# Mutations in an antibody Fv modelled against a bacterial DUF5615 domain-containing protein

Target sequence: MKFKTDENLPLEVTNMIKRLGHDCLSVRDQNLGGCSDVELIEICNLEHRILVTLDLDFSDIRSYSPNSYAGIIVIRDAIQTIPRLIELTSRAIFLLQTEPIVGLLWIVEESQVRIRGNK

Starting Fv: VH: QVQLVQSGAEVKKPGSSVKVSCKASGYNFRESVFHWVRQAPGQGLEWIGWIIALSGNTEYNEKFKGKATITADESTNTAYMELSSLRSEDTAVYYCARITPEDLHFYWGQGTLVTVSS VL: DIQMTQSPSTLSASVGDRVTITCRSSQSSDNDDDDDQLEWYQQKPGKAPKLLIYKASTLQSGVPARFSGSGSGTEFTLTISSLQPDDFATYYCFQNHNTKWTFGQGTKVEVK

Co-folded model of the target and the binder:
């Protein structure tokens, strides 16, 4: 599967996704640091990549309609330590093996994954 | 502690097939990515392909497409690699290796010698 | 598919020598950060490969400090600062790119 991680996710998360057999680019890998949220999601759309982000603004489906994109994964965690982000992101990555993401928004939390979008 | 135990050495005739097993002990079989690597006598390491154990999704080195088939069986915690249409140049040691989200470096099996001779 | 070419293929050296092995990829994989997919392995006859260096330059736990890695983009270097008897082995670079993984052809370091 193809992913893009935003600048707020530690590079350890990007490395984990790559080592698990996926095509993943960080915004940092592409010199896209400082781009707007609108620019980021449109680049993901052009590249056919699922966006993985800590930015809760992407969870507003009125602002970022998920049906236009390959998928949006928002990691929601109060602690945001590297081991914790690895755990939450890997849970999402393995759940993608059996659950739909295209045109959907996933909100990944400590005890659940909430799926929104696609009417 | 996780261990990878591969099936024993095999002697095969040209044109036959072989299926090498890689049994994992431990808790993370579903979250494992299994790789297969070969090494012909006196030669270098060649990556064959991987499988994501949970989904059965695979990727192959183009050289081995149509030659190797990688599978996984969660019920026995075992990954497999089958080689078809064996030729003498397929004589090699075949390694399995494993990666998980918590351990992103190869954990290697002991290797399986496959000898193809008439 | 990416190709990894090591130089030299064989190297004769003596204990105490500084040894340098290069690895070139046919394509840059991750140009903007550390090359976190590039690894160096050591292999002795009859044994599985042993990880020495990951992320191009990070020393694996338990590996002697005489080993070091450097480089980025398409060119990487493994250095042994003062060769020891235990270091006569074959060395491989290894990288993943676009869901595929590739070894270099290997560099055999043997007694001069």
């Amino acid at each position: 599967m193809k992913f893009k991680t935003d600048e707020n996710l530690p590079l350890e998360v990007t490395n984990m996704i790559k080592r698990l057999g996926h095509d993943c680019l960080s915004v940092r890998d592409q010199n896209l640091g400082g781009c707007s949220d609108v620019e980021l999601i449109e680049i993901c759309n052009l590249e056919h990549r699922i966006l993985v982000t800590l930015d809760l603004d992407f969870s507003d489906i009125r602002s970022y309609s998920p049906n236009s994109y390959a998928g949006i994964i928002v990691i929601r965690d109060a602690i945001q330590t590297i081991p914790r982000l690895i755990e939450l992101t890997s849970r999402a990555i393995f759940l993608l093996q059996t659950e739909p993401i295209v045109g959907l928004l996933w909100i990944v939390e400590e005890s659940q994954v909430r799926i929104r979008g696609n009417k | 502690q996780v261990q990878l135990v591969q099936s024993g050495a095999e002697v095969k005739k040209p044109g036959s097939s072989v299926k090498v097993s890689c049994k994992a002990s431990g808790y993370n079989f579903r979250e494992s990515v299994f790789h297969w690597v070969r090494q012909a006598p006196g030669q270098g390491l060649e990556w064959i392909g991987w499988i994501i154990a949970l989904s059965g999704n695979t990727e192959y080195n183009e050289k081995f497409k149509g030659k190797a088939t990688i599978t996984a069986d969660e019920s026995t915690n075992t990954a497999y690699m089958e080689l078809s249409s064996l030729r003498s140049e397929d004589t090699a040691v075949y390694y399995c290796a494993r990666i998980t989200p918590e351990d992103l470096h190869f954990y290697w099996g002991q290797g399986t010698l496959v000898t193809v001779s008439s | 598919d990416i190709q990894m070419t090591q130089s030299p293929s064989t190297l004769s050296a003596s204990v105490g020598d500084r040894v340098t092995i290069t690895c070139r990829s046919s394509q840059s994989s991750d140009n903007d950060d550390d090359d976190d997919q590039l690894e160096w392995y050591q292999q002795k006859p009859g044994k599985a490969p042993k990880l020495l260096i990951y992320k191009a330059s990070t020393l694996q736990s338990g590996v002697p400090a005489r080993f070091s890695g450097s480089g980025s983009g398409t060119e990487f270097t493994l250095t042994i600062s003062s060769l020891q008897p235990d270091d006569f082995a074959t060395y491989y670079c290894f990288q993943n790119h676009n869901t595929k993984w590739t070894f270099g052809q290997g560099t055999k370091v043997e007694v001069k």

The site on the bacterial DUF5615 domain-containing protein included a helical stretch from Leu11 to Leu20, the Gly21–His22 loop, the following strand, Asp29, and a helical face bearing Ser90, Phe94 and Gln97. Binder residues are labelled heavy or light and numbered sequentially along each chain; unlabelled residues are the target's. All structures and binding outcomes were computed, and none was measured.

## Round 1

With heavy arginine 30 changed to tryptophan and light aspartate 36 to serine, the predicted hold on the target was about as firm as that of the starting design. Heavy Trp30 only grazed Phe94, as the arginine had. Light Ser36 formed a hydrogen bond to Asn15, which the aspartate had scarcely reached, but this brought no net benefit. Neither mutation was kept.

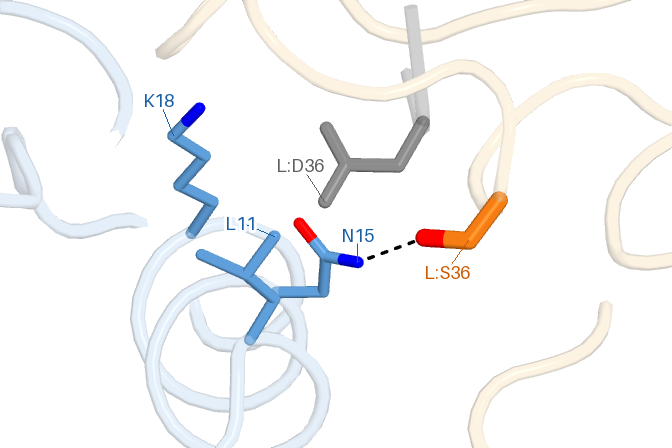
Light aspartate 36 to serine beside Leu11, Asn15 and Lys18, with the old side chain gray, the new one orange and target residues blue. Here and below, any dashes link polar atoms that lie close in one sampled model; only those that persist from model to model count as bonds in the text.

## Round 2

With heavy asparagine 57 to aspartate and heavy isoleucine 99 to histidine, the binder was predicted to bind far less tightly. Heavy Asn57 had lightly touched Gln97, and heavy Ile99 had brushed Arg19 and Leu20. The variant could not be placed reliably, leaving no new contacts to examine. A polar ring may suit the neighbourhood of Leu20 poorly, but the added charge could also have been responsible.

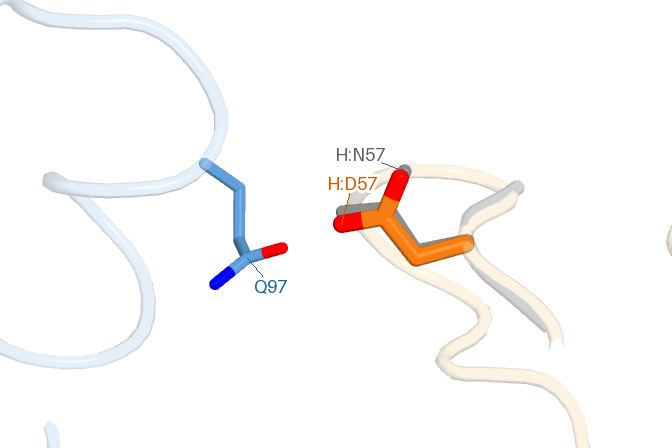
Heavy asparagine 57 to aspartate near Gln97, with the variant laid onto the earlier pose.

## Round 3

Heavy isoleucine 52 to glutamine, together with light asparagine 31 to aspartate, gave a predicted improvement. Heavy Ile52, in CDR-H2, had made only glancing contacts with Leu20, His22, Phe94 and Gln97. The glutamine hydrogen-bonded to His22 and the backbone of Leu20, its amide plausibly satisfying polar groups that isoleucine could not. Light Asp31 came just within reach of Leu25 and Asp29, while heavy Ser55 lost its hydrogen bond to Gln97. The mutations were not tested separately, and both were carried forward.

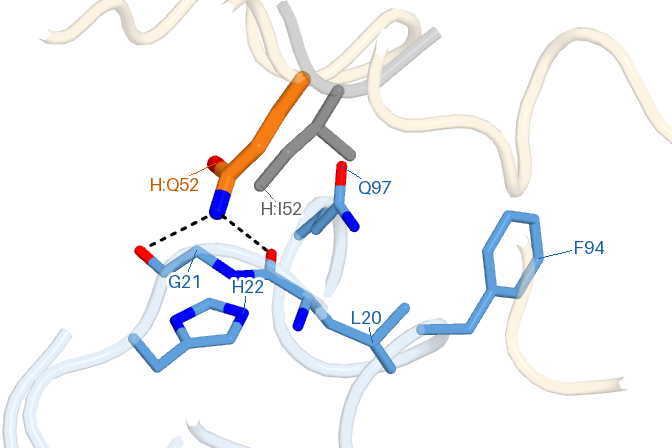
Heavy isoleucine 52 to glutamine among Leu20, Gly21, His22, Phe94 and Gln97.

## Round 4

Heavy histidine 105 to glycine and light aspartate 34 to glutamate seemed to make little difference to predicted binding. Heavy His105 had only skimmed Arg19, whereas light Asp34 had formed a salt bridge with Lys18; neither replacement kept a stable contact. Heavy Gln52 also lost its bond to His22. New packing elsewhere, including heavy Ile99 against Arg19 and heavy Pro101 against Met16, may have compensated. The round 3 design was retained.

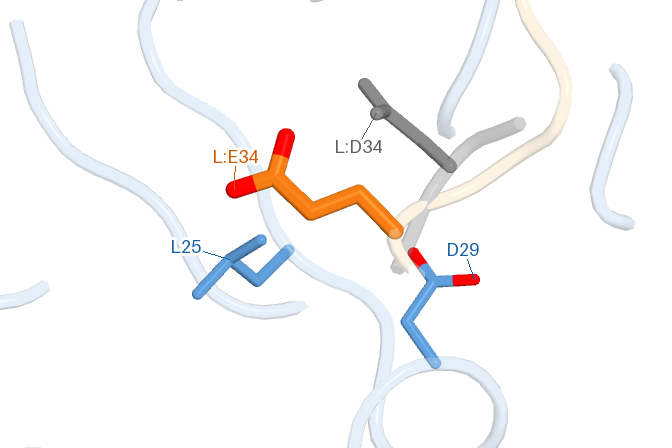
Light aspartate 34 to glutamate near Leu25 and Asp29, with the old binder laid onto the new pose.

## Round 5

After heavy arginine 30 to asparagine and heavy threonine 100 to tryptophan, predicted affinity was greatly reduced. In the best design so far, heavy Arg30 lay against Phe94 and heavy Thr100 just reached Leu20. No dependable model of the new complex emerged. A bulky indole may have disturbed CDR-H3 beside heavy Pro101, although the shorter side chain at heavy position 30 could also have contributed.

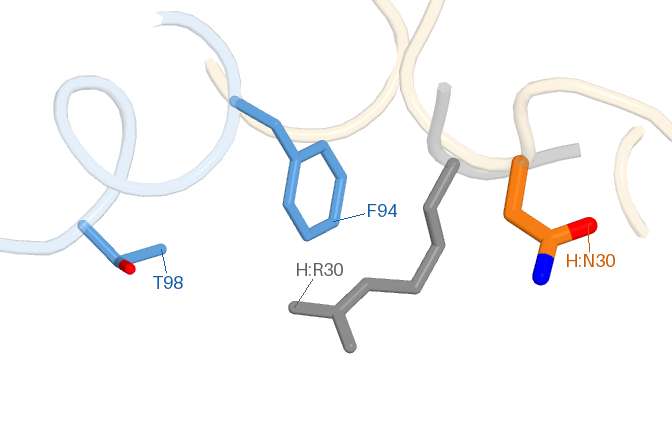
Heavy arginine 30 to asparagine near Phe94 and Thr98, with the variant laid onto the earlier pose.

## Round 6

With light aspartate 32 changed to glutamate, the binder was predicted to roughly match the best design so far. The longer side chain exchanged a marginal contact with Lys18 for an equally marginal one with Asp29. This CDR-L1 position appeared to accept either acid, and the aspartate stayed.

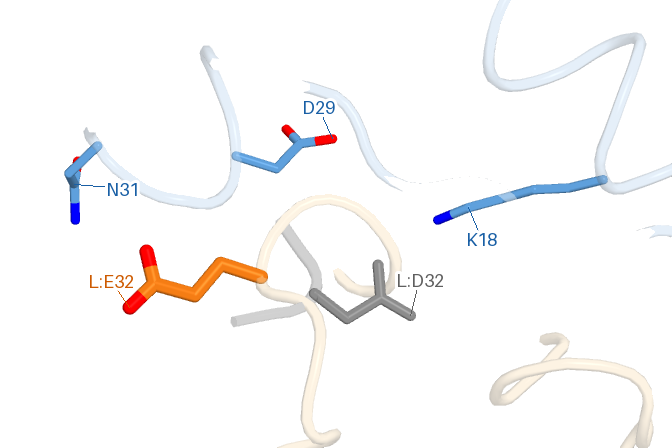
Light aspartate 32 to glutamate near Lys18, Asp29 and Asn31.

## Round 7

The variant carrying heavy glutamate 31 to aspartate and heavy leucine 104 to arginine had a far looser predicted hold than the best design so far. Heavy Glu31 had rested on Phe94. Heavy Leu104 had packed against Met16 and Arg19, with its backbone hydrogen-bonded to the latter. The variant's position on the target was uncertain. Replacing a hydrophobic side chain with a positive one beside Arg19 is a plausible cause, though the shortened acid was not tested alone.

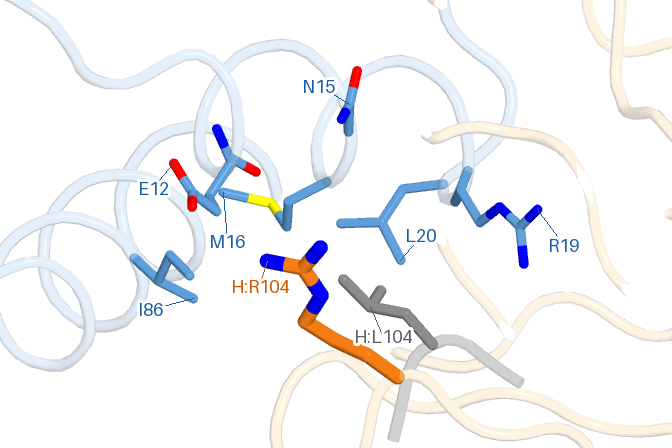
Heavy leucine 104 to arginine near Asn15, Met16, Arg19 and Leu20, with the variant laid onto the earlier pose.

## Round 8

With heavy asparagine 28 to threonine, the binder was predicted to bind about as tightly as before. Neither residue made a lasting target contact from this CDR-H1 position, which probably explains the indifference. The mutation was not kept.

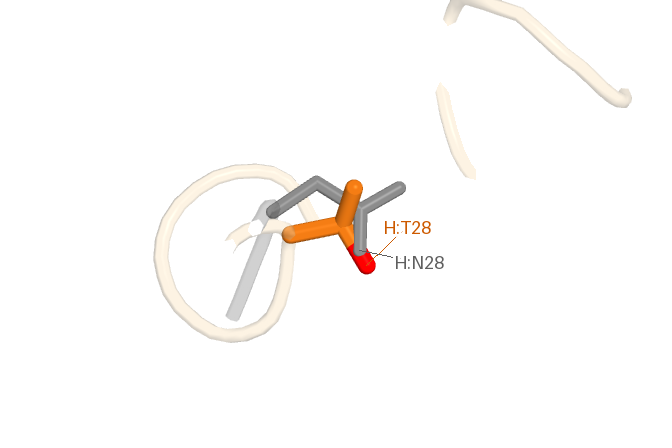
Heavy asparagine 28 to threonine, with no target residue close enough to be drawn.

## Round 9

Heavy arginine 30 to lysine, combined with light glutamine 37 to lysine, was a large predicted setback. Heavy Arg30 had lain against Phe94, while light Gln37 had hydrogen-bonded to Asn15 and, through its backbone, to Arg19. No reliable binding arrangement was found. The heavy mutation conserved charge, whereas the light one introduced a positive charge near Lys18 and Arg19, making it the likelier, but unproven, cause.

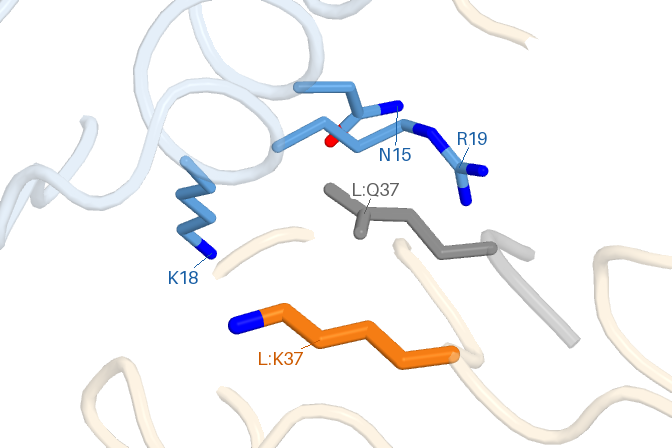
Light glutamine 37 to lysine near Asn15, Lys18 and Arg19.

## Round 10

Light histidine 97 to tyrosine and light tryptophan 101 to tyrosine together seemed to help predicted binding. Light position 97 made no persistent contact before or after. Light Trp101 had packed against Arg19, while the smaller tyrosine only brushed Lys18 and Arg19. Heavy Ile99 gained packing on Arg19 and heavy Pro101 on Met16, but light Gln37 lost some of its contacts. Because the same heavy-chain gains accompanied a neutral result in round 4, the contacts did not clearly explain the benefit. Both tyrosines were carried forward.

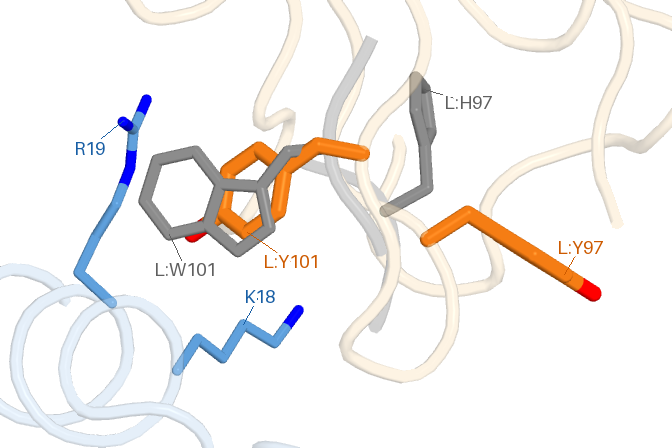
Light tryptophan 101 to tyrosine and light histidine 97 to tyrosine, with Lys18 and Arg19.

## Round 11

Following light asparagine 96 to lysine and light tyrosine 101 to arginine, predicted affinity fell sharply. Both original CDR-L3 residues had been in slight contact with Lys18, and the tyrosine also with Arg19. The variant could not be modelled on the target with confidence. Repulsion between the new basic side chains and this basic patch is a reasonable inference.

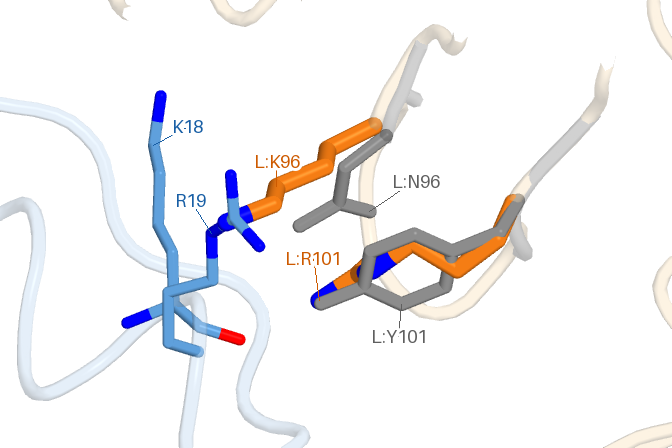
Light tyrosine 101 to arginine and light asparagine 96 to lysine near Lys18 and Arg19, with the variant laid onto the earlier pose.

## Round 12

With heavy glutamine 52 to tyrosine and heavy serine 55 to leucine in place, the binder was predicted to underperform the best design so far. The binder shifted on the target. Heavy Tyr52 packed on Phe94, giving up the glutamine's bonds to Leu20 and His22, and heavy Leu55 met Phe94 and Leu95 where the serine had met Gln97. Heavy Val33 left Leu20, heavy Trp50 left Gly21, and heavy Glu31 gained a salt bridge to Arg91 but approached the like-charged Glu87. The new hydrophobic contacts apparently did not repay the loss of the original fit.

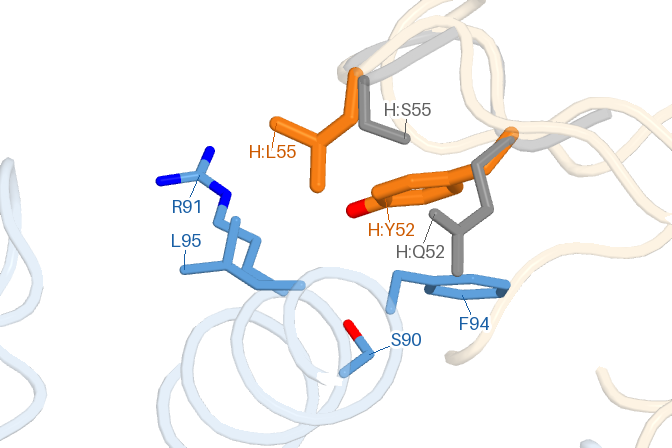
Heavy glutamine 52 to tyrosine and heavy serine 55 to leucine near Ser90, Arg91, Phe94 and Leu95, with the old binder laid onto the new pose.

## Round 13

Changing light asparagine 96 to leucine gave a firmer predicted hold than that of the best design so far. The asparagine had scarcely touched Lys18, whereas the leucine packed against both Lys18 and Arg19, and light Gln37 regained its backbone hydrogen bond to Arg19. Lysine and arginine have hydrocarbon stems beneath their charged tips, which leucine can probably cover without repulsion. The benefit could be assigned to this lone mutation, and it was carried forward.

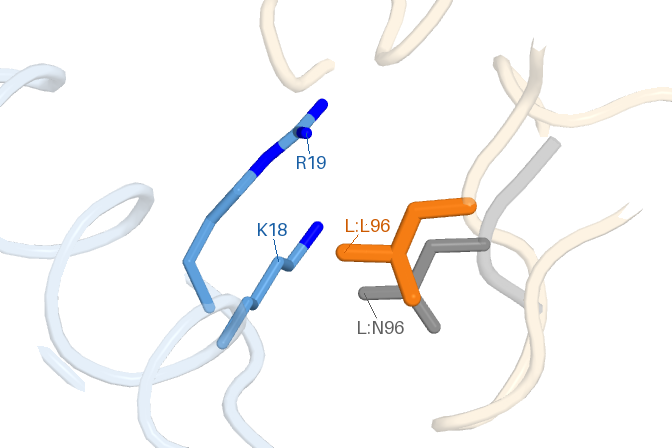
Light asparagine 96 to leucine beside Lys18 and Arg19.

## Round 14

With light lysine 55 to histidine and light leucine 96 back to asparagine, the binder was predicted to bind less tightly. Light Lys55 had grazed Glu12, and the histidine instead packed against and hydrogen-bonded to Asn15. However, light Asn96 retained only faint contact with Lys18 and Arg19, and light Gln37 lost its bonds to Arg19. This agreed with round 13, although the histidine's own effect remained unknown. The leucine design was retained.

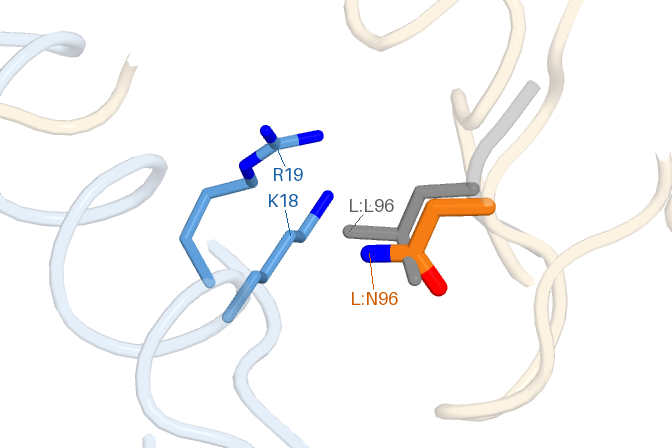
Light leucine 96 to asparagine beside Lys18 and Arg19.

## Round 15

Light threonine 99 to glutamine was predicted to be a neutral change. The threonine had skimmed Gly21, His22 and Asp23, and the longer glutamine settled against His22 and Asp23. Closer contact here brought no evident advantage, so the threonine stayed.

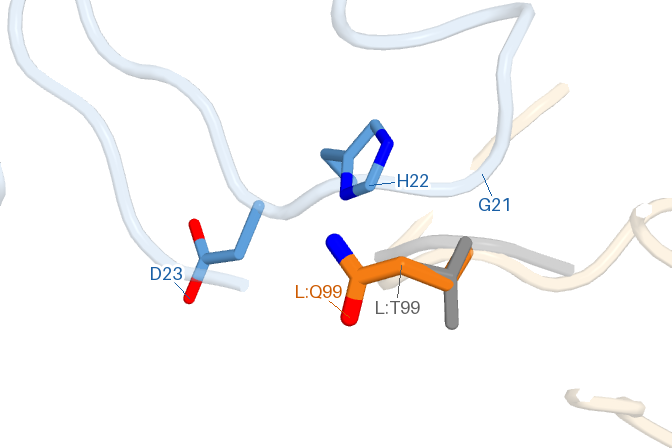
Light threonine 99 to glutamine near Gly21, His22 and Asp23.

## Round 16

Heavy glutamine 52 to arginine and light glutamine 37 to leucine together seemed to hurt predicted binding severely. Heavy Arg52 bonded to the backbones of Leu20 and Gly21 but merely packed against His22. Light Leu37 lay against Asn15 and Arg19 without the glutamine's hydrogen bonds, and heavy Pro101 lost its packing on Phe94. Leaving those polar groups unpaired may have been costly, but the mutations' effects could not be separated.

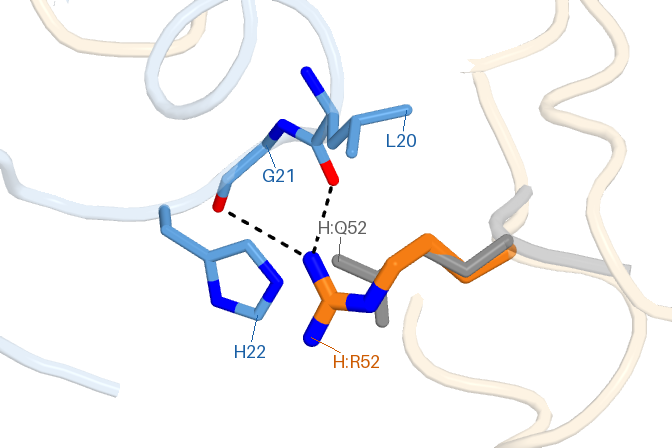
Heavy glutamine 52 to arginine beside Leu20, Gly21 and His22.

## The final design

The round 13 design was the best overall, with a confidently modelled interface and predicted binding far stronger than at the start. It carried heavy Gln52 and light Asp31, Leu96, Tyr97 and Tyr101.

Final Fv: VH: QVQLVQSGAEVKKPGSSVKVSCKASGYNFRESVFHWVRQAPGQGLEWIGWIQALSGNTEYNEKFKGKATITADESTNTAYMELSSLRSEDTAVYYCARITPEDLHFYWGQGTLVTVSS VL: DIQMTQSPSTLSASVGDRVTITCRSSQSSDDDDDDDQLEWYQQKPGKAPKLLIYKASTLQSGVPARFSGSGSGTEFTLTISSLQPDDFATYYCFQLYNTKYTFGQGTKVEVK

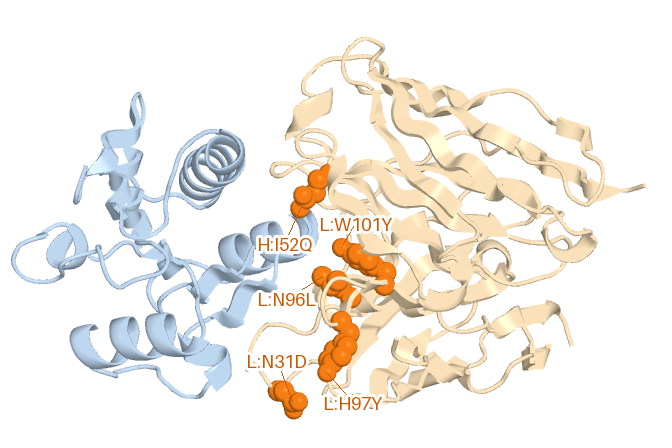
The final complex, with the target pale blue, the binder pale orange and side chains that differ from the start as orange spheres.

## What the predictions favor

The predictions favor surrounding Lys18 and Arg19 with hydrophobic side chains for their stems and acids for their tips. Light Leu96, heavy Ile99 and heavy Leu104 supplied the packing, while light Glu39 paired with Arg19. Light Asp34 paired with Lys18, though that bridge appeared dispensable.

Neutral amides were favored where the target offered hydrogen-bonding partners: light Gln37 at Asn15 and Arg19, and heavy Gln52 at His22 and the Leu20 backbone. Nonpolar contacts completed the interface, with heavy Pro101 spanning Met16, Leu20, Ser90 and Phe94, heavy Val33 on Leu20, heavy Trp50 on Gly21 and heavy Leu54 on Phe94.

The predictions argue against adding positive charge near Lys18 and Arg19, replacing either glutamine, or placing large aromatic rings at heavy positions 99 and 100, although each warning rests on paired mutations. The substitutions tried alone at heavy position 28 and light positions 32 and 99 made little predicted difference.